Engineer: The target is the bacteriophage HK97-gp10 tail component from Streptacidiphilus.

Target sequence: MAFAYTFDLTRTEIEELLASASNFSGLFGGLKKKILASASARIAERNEGKVTVELSETGIRLTDDRGVRDMVWAKVHYVVERPGLWTTQDVEHGAAILPASAVPEEDRAALAEQLRAWVGGKYTVRDGGVGR

Starting nanobody, numbered sequentially: QVQLVESGGGLVQPRGSLRLSCAASGFIDSIDFMSWYRQAPGKEREMVSTINIRDGRTNYSDSVKGRFTISRDNAKNTVYLHMNSLKPEDTAVYYCNAYNLFGSPWGQGTQVTVSS

Backbone model:
């Protein structure tokens, strides 16, 4: 089974997604803001703008105006389902994201189930996951 | 910001045992996974073992299954790699890695040498 989705996010929208996905209880607001800004800049470098994401049994392929990132599941370190997005990373390609807003709500349970089947113990849900 | 310090490497005889440690400091509540990788001379860095910090689930590469065990001491924010039945092909620099939403820092590495 394969899935394909497209998103088109600004740096500000990526920062909002990461803020919503993060639980910083116990941190000062200034430190939280610095951490979010740094992460947002790093993630936006590879994920800002129009990105097409294809997921299959072999891995995840991200295509945009910067090129193609092919991340095979054998090299993917983990897949984390977070509030509002999925995140993943491998050694070579850095962080990749898939915002839940790019995935029709009726597809989300099937996508999560299939991702768990492909990556096994490398799949985890943080803070309730995408939820809705 | 998360910092990782590995320790416990050394020279060991074949079929011997060794325990590596990786102490995490900084914003450790953000960590989702901690892992051990290794890199032998002239080879690519490869995954050895991973532990999900949230639920304790572990994964191992086929080359180490049954011989190596990853574990975590939550009170010390430390992850261990217990290596048993060591072989010369286990000789490598072993690196600790942590992942959170904000980055994927590495330690500086610790050398493990299994004598022939």
């Amino acid at each position: 089974m394969a899935f394909a989705y497209t998103f088109d996010l600004t740096r500000t929208e990526i920062e909002e997604l990461l803020a919503s996905a993060s639980n910083f209880s116990g941190l000062f607001g200034g430190l939280k803001k610095k951490i979010l800004a740094s992460a947002s800049a790093r993630i936006a470098e590879r994920n800002e703008g129009k990105v097409t994401v294809e997921l299959s049994e072999t891995g995840i392929r991200l295509t945009d105006d910067r090129g193609v990132r092919d991340m095979v599941w054998a090299k993917v370190h983990y897949v984390v389902e977070r509030p509002g997005l999925w995140t993943t990373q491998d050694v070579e390609h850095g962080a990749a994201i898939l915002p839940a807003s790019a995935v029709p709500e009726e597809d989300r349970a099937a996508l999560a189930e299939q991702l768990r089947a492909w990556v096994g113990g490398k799949y985890t849900v943080r803070d309730g996951g995408v939820g809705r | 910001q998360v910092q990782l310090v590995e320790s416990g490497g050394g020279l060991v005889q074949p079929r011997g045992s060794l325990r590596l440690s990786c102490a995490a400091s900084g914003f450790i509540d953000s960590i989702d996974f901690m892992s051990w990788y290794r890199q032998a001379p002239g080879k690519e860095r490869e995954m050895v073992s991973t532990i999900n910090i949230r639920d304790g689930r572990t994964n191992y590469s086929d080359s180490v299954k049954g011989r190596f065990t990853i574990s975590r001491d939550n009170a010390k924010n430390t992850v261990y790699l217990h290596m048993n039945s060591l072989k010369p092909e286990d000789t490598a620099v072993y690196y600790c890695n942590a992942y959170n939403l904000f980055g994927s820092p590495w330690g500086q590495g610790t050398q493990v040498t299994v004598s022939s």

Every structure here is computed, and every effect on binding is a prediction rather than a measurement.

In the first trial, the binder's CDR3 residue S104 grazes target Q89. What's the likely effect of S104T?

Analyst: Likely no real change in binding, although threonine hydrogen-bonds to Q89. The starting design remains the baseline.

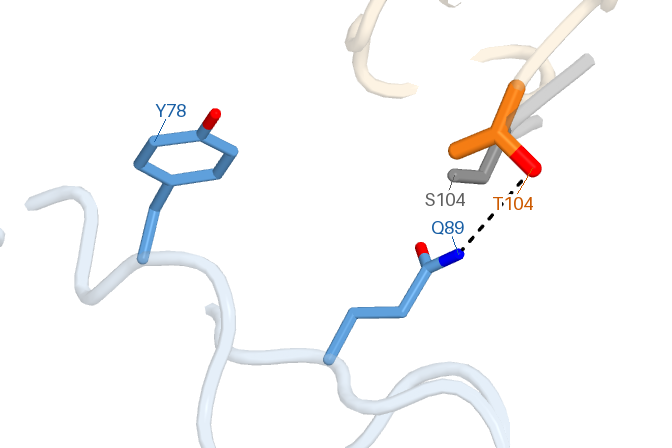
S104T beside target Y78 and Q89, with the old side chain gray, the new one orange and target residues blue. These views use one predicted model apiece and draw its polar contacts as dashes; the text follows the consensus of the predictions, so the two can differ.

Engineer: N52 in CDR2 hydrogen-bonds to target T124. Does N52L gain or lose affinity?

Analyst: It loses predicted affinity, so N52 stays. The variant has no reliable pose, but leucine's side chain cannot make that hydrogen bond, a plausible cause.

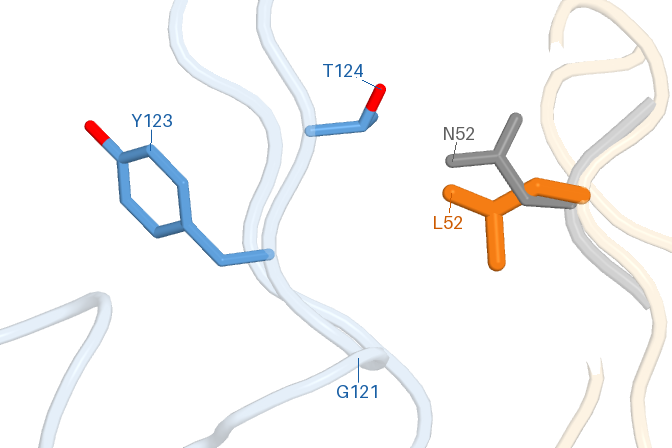
N52L laid onto the baseline pose, with target G121, Y123 and T124.

Engineer: F102 in CDR3 rests against target F24, I35 and A39, and its backbone bonds to R42. How would F102L change the interaction?

Analyst: It likely wouldn't, and the baseline stands. Leucine keeps those contacts, though binder F27 loses target F24. An aromatic ring seems optional on this hydrophobic patch.

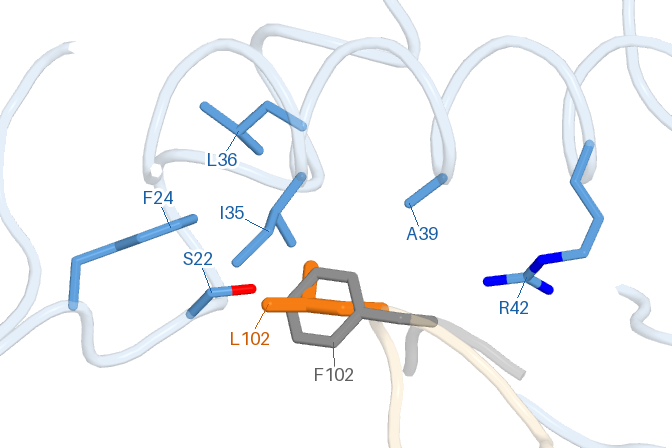
F102L with target F24, I35, A39 and R42.

Engineer: Y99 in CDR3 lies against target Y78, V80 and Q89. Does Y99G do anything to binding?

Analyst: Not really, it's predicted to be neutral, and Y99 stays. Glycine only brushes target Y78, so the ring's packing may contribute less than its size suggests.

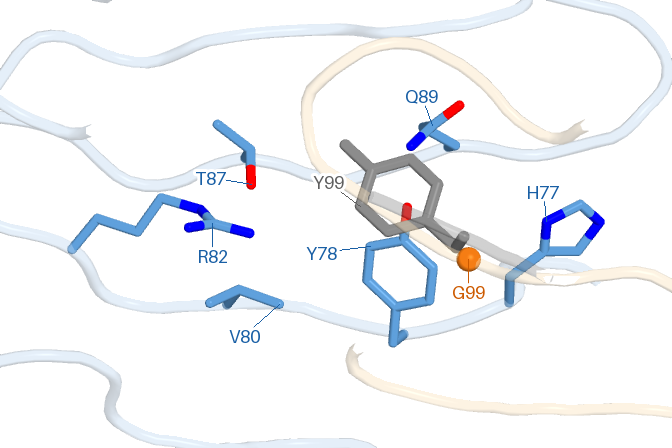
Y99G with target Y78, V80 and Q89.

Engineer: The backbone of CDR1's D29 bonds to target R126, and CDR2's R54 sits near that same positive charge. How does D29E with R54I compare with the baseline?

Analyst: It outperforms it in predicted affinity and becomes the baseline. E29 keeps the bond, I54 packs against R126, and binder I31 adds a backbone bond to it. F102 also reaches target S22. Relieving charge repulsion is a plausible reason, but neither mutation is isolated.

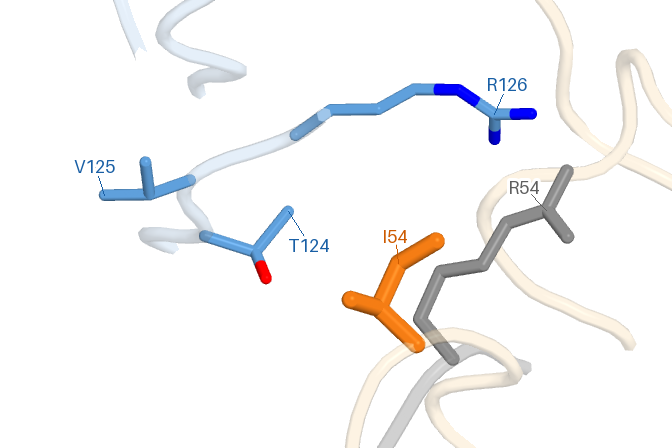
R54I with target T124, V125 and R126.

Engineer: E29 has that backbone bond, while CDR3's L101 contacts target L18, R82 and T87 and bonds to R42 through its backbone. What's the likely effect of E29Y with L101Q?

Analyst: Likely a large loss in binding, so both are dropped. No dependable pose emerges. Polar glutamine may suit leucine's niche poorly, or tyrosine may be too bulky.

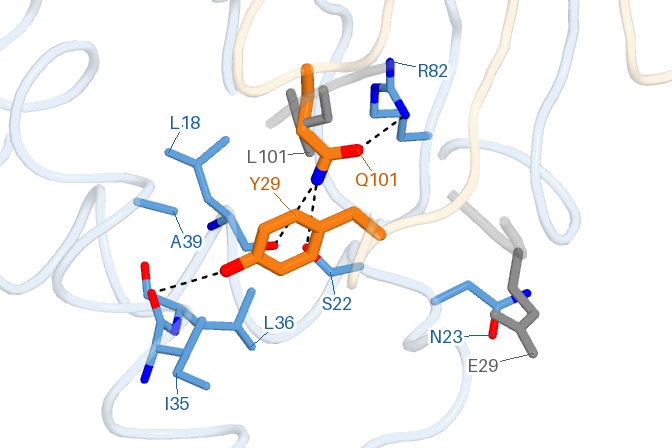
L101Q and E29Y with target L18, S22, N23 and R82.

Engineer: S30 in CDR1 grazes target R126, and G103 in CDR3 grazes target R42. Does S30E with G103K gain or lose affinity?

Analyst: It is predicted to lose affinity and is set aside. E30 forms a salt bridge with R126 and both touches target N23 and bonds to its backbone, while K103 still only brushes R42. Those contacts don't explain the loss. Replacing glycine might strain the loop.

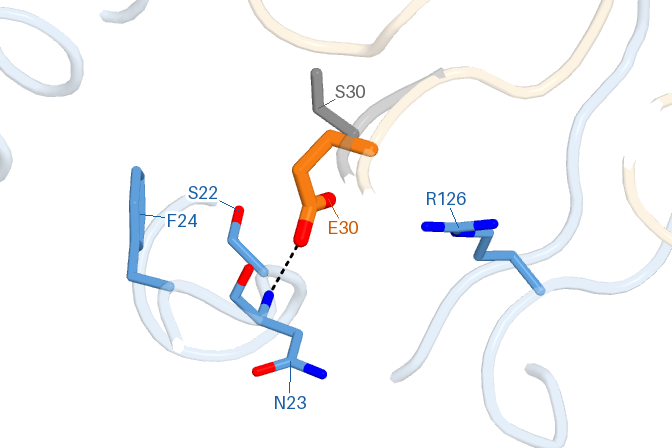
S30E with target N23, F24 and R126.

Engineer: L101 sits against target L18, R82 and T87, and F102 against S22, F24, I35 and A39. How would L101V with F102I change the interaction?

Analyst: It would likely weaken it, so neither is kept. V101 packs only against R82 and I102 only against A39, and the backbone bond to target R42 passes from 101 to 102. These smaller, beta-branched side chains together seem to cover the surface less well.

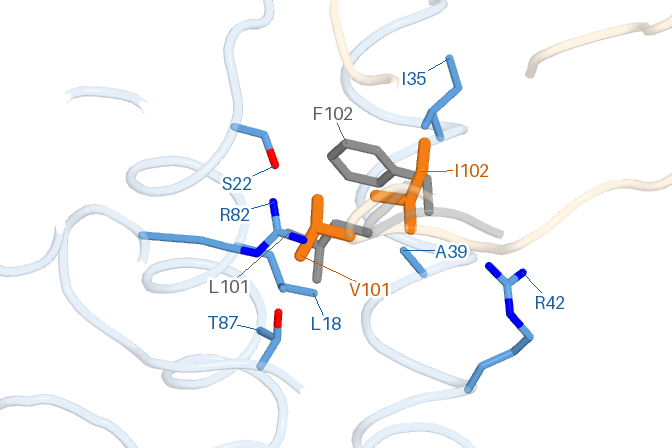
L101V and F102I with target L18, A39, R42 and R82.

Engineer: D32 in CDR1 forms salt bridges with target R82 and R126, and S104 now hydrogen-bonds to target Q89. How does D32L with S104D compare with the baseline?

Analyst: It falls far short in predicted affinity and is discarded. Its pose is uncertain. Removing the charge that pairs with both arginines is a reasonable suspect, though S104D may contribute.

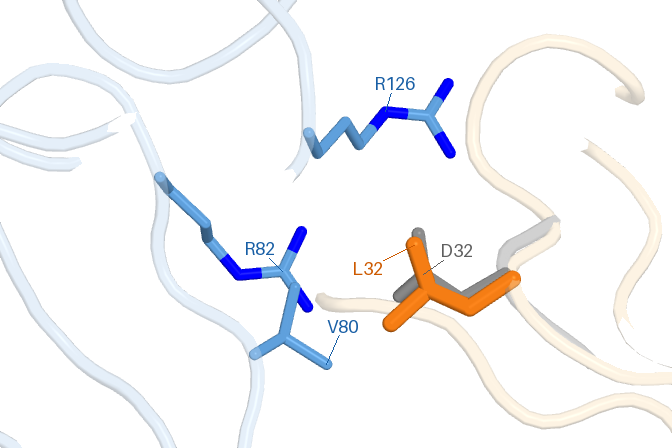
D32L laid onto the baseline pose, with target V80, R82 and R126.

Engineer: E29's backbone and I54's side chain both meet target R126. Does E29S with I54E do anything to binding?

Analyst: Not really, the prediction is neutral and the baseline holds. E54 adds a salt bridge to R126, and S29 keeps its bond while adding one to target N23's backbone. Binder F27 gains target I35, but S104 loses its bond to target Q89. Extra polar contacts may only repay the cost of shedding water.

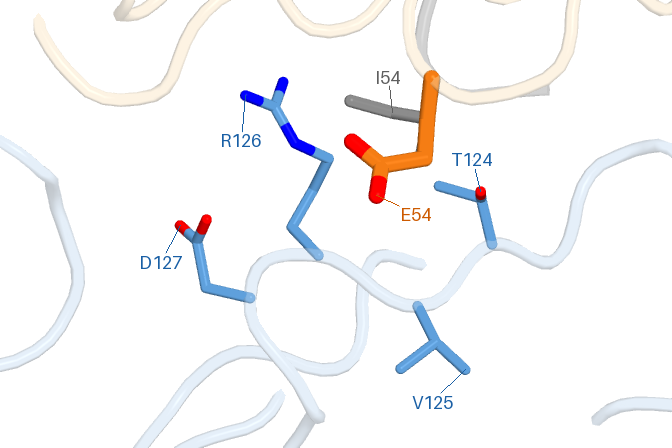
I54E with target T124, R126 and D127.

Engineer: D32 pairs with target R82 and R126. Does the charge-preserving mutation D32E gain or lose affinity?

Analyst: It loses predicted affinity, so D32 stays. Glutamate keeps both bridges and leans on R126, and F102 gains target L36, but binder E29 and I31 lose their backbone bonds to R126. The extra length probably disturbs how CDR1 holds that arginine.

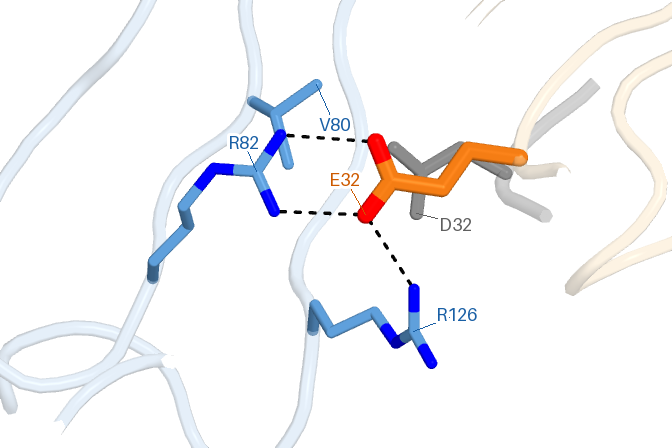
D32E with target V80, R82 and R126.

Engineer: In CDR3, N100 has no lasting target contact, and S104 hydrogen-bonds to target Q89. How would N100T with S104T change the interaction?

Analyst: It is expected to strengthen it, and both join the baseline. T100 has no steady contact either, and T104 merely brushes Q89, so contacts don't explain the gain. S104T alone is neutral in the starting design, which hints that N100T or the pairing helps, perhaps by shaping the loop.

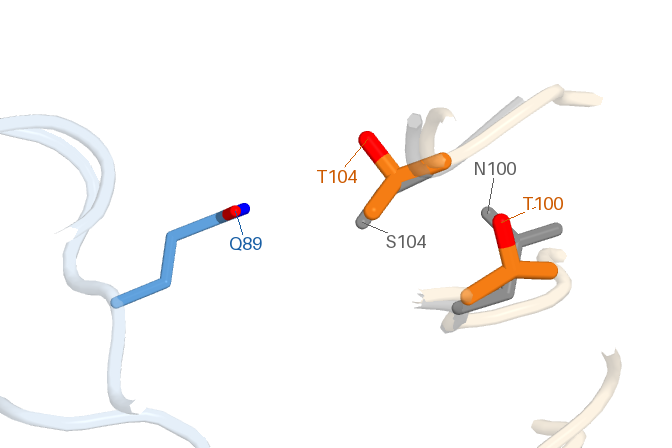
S104T and N100T with target Q89.

Engineer: Binder S35 in CDR1 grazes target Y78, while F102 covers target S22, F24, I35 and A39. How does S35G with F102L compare with the baseline?

Analyst: It falls far short in predicted binding, and neither is kept. G35 makes no stable contact and L102 retains only F24 and I35, though Y99 gains target V80. Given F102L's earlier neutral result, glycine may be loosening the fold, or leucine may fit this altered background less well.

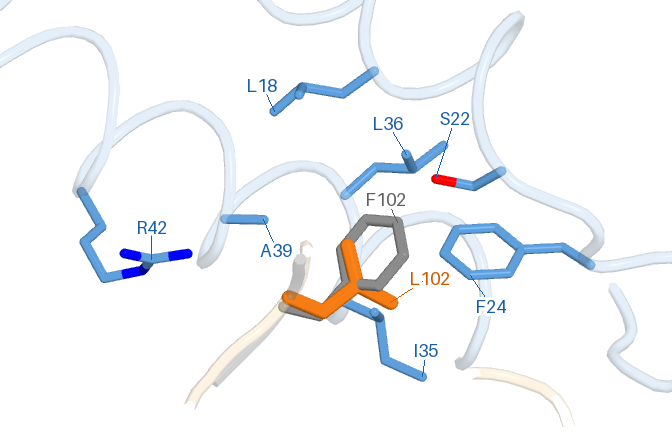
F102L with target S22, F24, I35 and A39.

Engineer: F33 in CDR1 contacts target Y78 and T124, and T50 in CDR2 packs against and hydrogen-bonds to Y78. Does F33Y with T50Q do anything to binding?

Analyst: Yes, it greatly weakens predicted binding, so the baseline stands. The pose shifts, Y33 keeps only Y78, and Q50 scarcely reaches it. The added hydroxyl, the longer polar side chain or both may disrupt packing there.

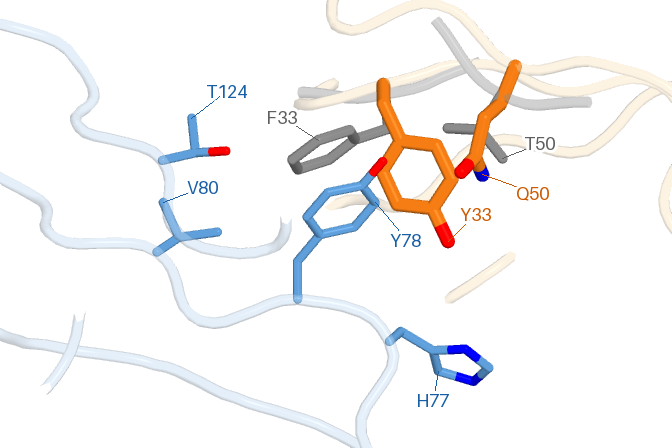
F33Y and T50Q with target Y78, V80 and T124.

Engineer: L101 contacts target L18, R82 and T87, with a backbone bond to R42. What's the likely effect of L101V alone?

Analyst: Likely no real change, and L101 stays. Valine loses L18 but keeps the rest. That suggests the earlier loss with F102I comes from isoleucine or the combination, although the baseline differs.

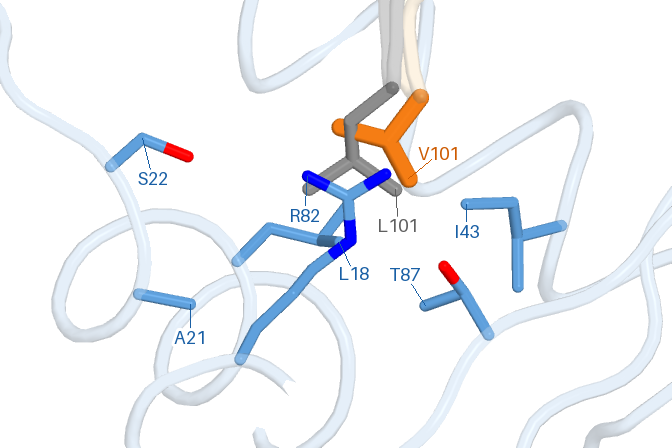
L101V with target L18, R82 and T87.

Engineer: T50 touches and bonds to target Y78, and Y99 lies against target H77, Y78 and Q89. Does T50S with Y99R gain or lose affinity?

Analyst: It loses a great deal of predicted affinity and is dropped. There is no trustworthy pose to inspect. Since glycine is tolerated at 99 earlier, ring loss alone seems insufficient. Arginine may be repelled by target R82, or serine may support Y78 less well.

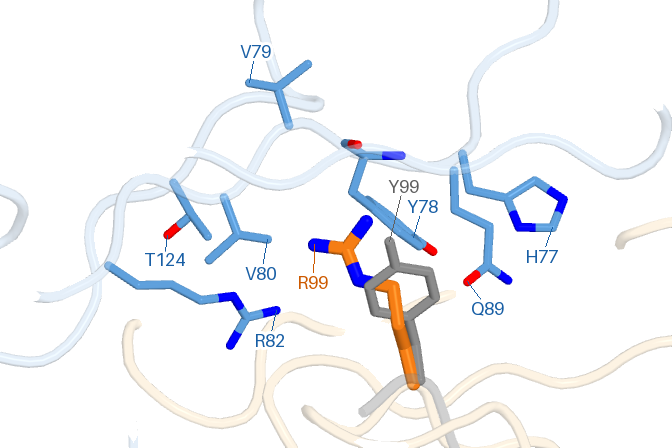
Y99R laid onto the baseline pose, with target H77, Y78, R82 and Q89.

Engineer: Given T50's packing and hydrogen bond with target Y78, how would T50F change the interaction?

Analyst: It would likely strengthen it, and this becomes the baseline. F50 gives up the bond but spans target Y78, G121 and K122. Binder D32 and Y99 gain target V80, and F33 gains K122, while binder R57 loses its bond to target Y123's backbone. Broader packing appears to outweigh the lost hydrogen bonds.

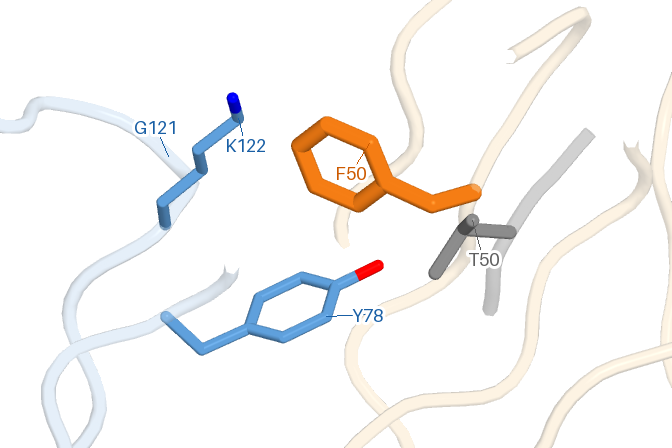
T50F with target Y78, G121 and K122.

Engineer: E29's backbone bonds to target R126, and F50 covers target Y78, G121 and K122. How does E29D with F50T compare with the baseline?

Analyst: It falls short in predicted affinity and isn't kept. D29 retains the bond, binder S30 adds a backbone bond to R126, and F27 gains target N23. However, T50 touches only Y78, F33 loses K122, and Y99 loses target V80. This fits the ring being useful, though E29D isn't isolated.

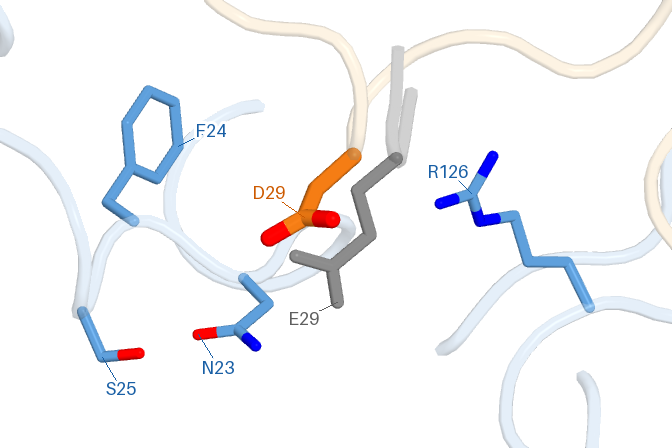
E29D with target N23, F24 and R126.

Engineer: Which design is best overall?

Analyst: The one carrying D29E, T50F, R54I, N100T and S104T. It is predicted to bind far better than the start, with a confidently modelled interface.

Final sequence: QVQLVESGGGLVQPRGSLRLSCAASGFIESIDFMSWYRQAPGKEREMVSFINIIDGRTNYSDSVKGRFTISRDNAKNTVYLHMNSLKPEDTAVYYCNAYTLFGTPWGQGTQVTVSS

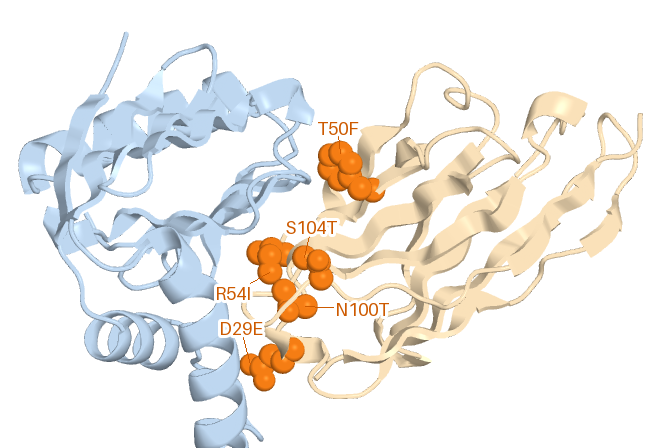
The final complex, with the target pale blue, the binder pale orange and side chains that differ from the start as orange spheres.

Engineer: What does this target want from a binder?

Analyst: The predictions favor a short acid at binder position 32, pairing with target R82 and R126 while the backbone at 29 and 31 holds R126. Nearby, 54 seems best uncharged or acidic, and asparagine at 52 supplies a hydrogen bond to target T124.

They also favor phenylalanines at 33 and 50 around target Y78 and K122. Hydrophobic residues suit 101, against target R82, and 102, against target F24, I35 and A39. Threonines at 100 and 104 appear to help indirectly as a pair.

They argue against lengthening D32, putting leucine at 52, or shrinking 101 and 102 together. More tentatively, since the evidence comes from paired mutations, avoid glycine at 35, glutamine at 50 or 101, and positive charges near the target's arginines.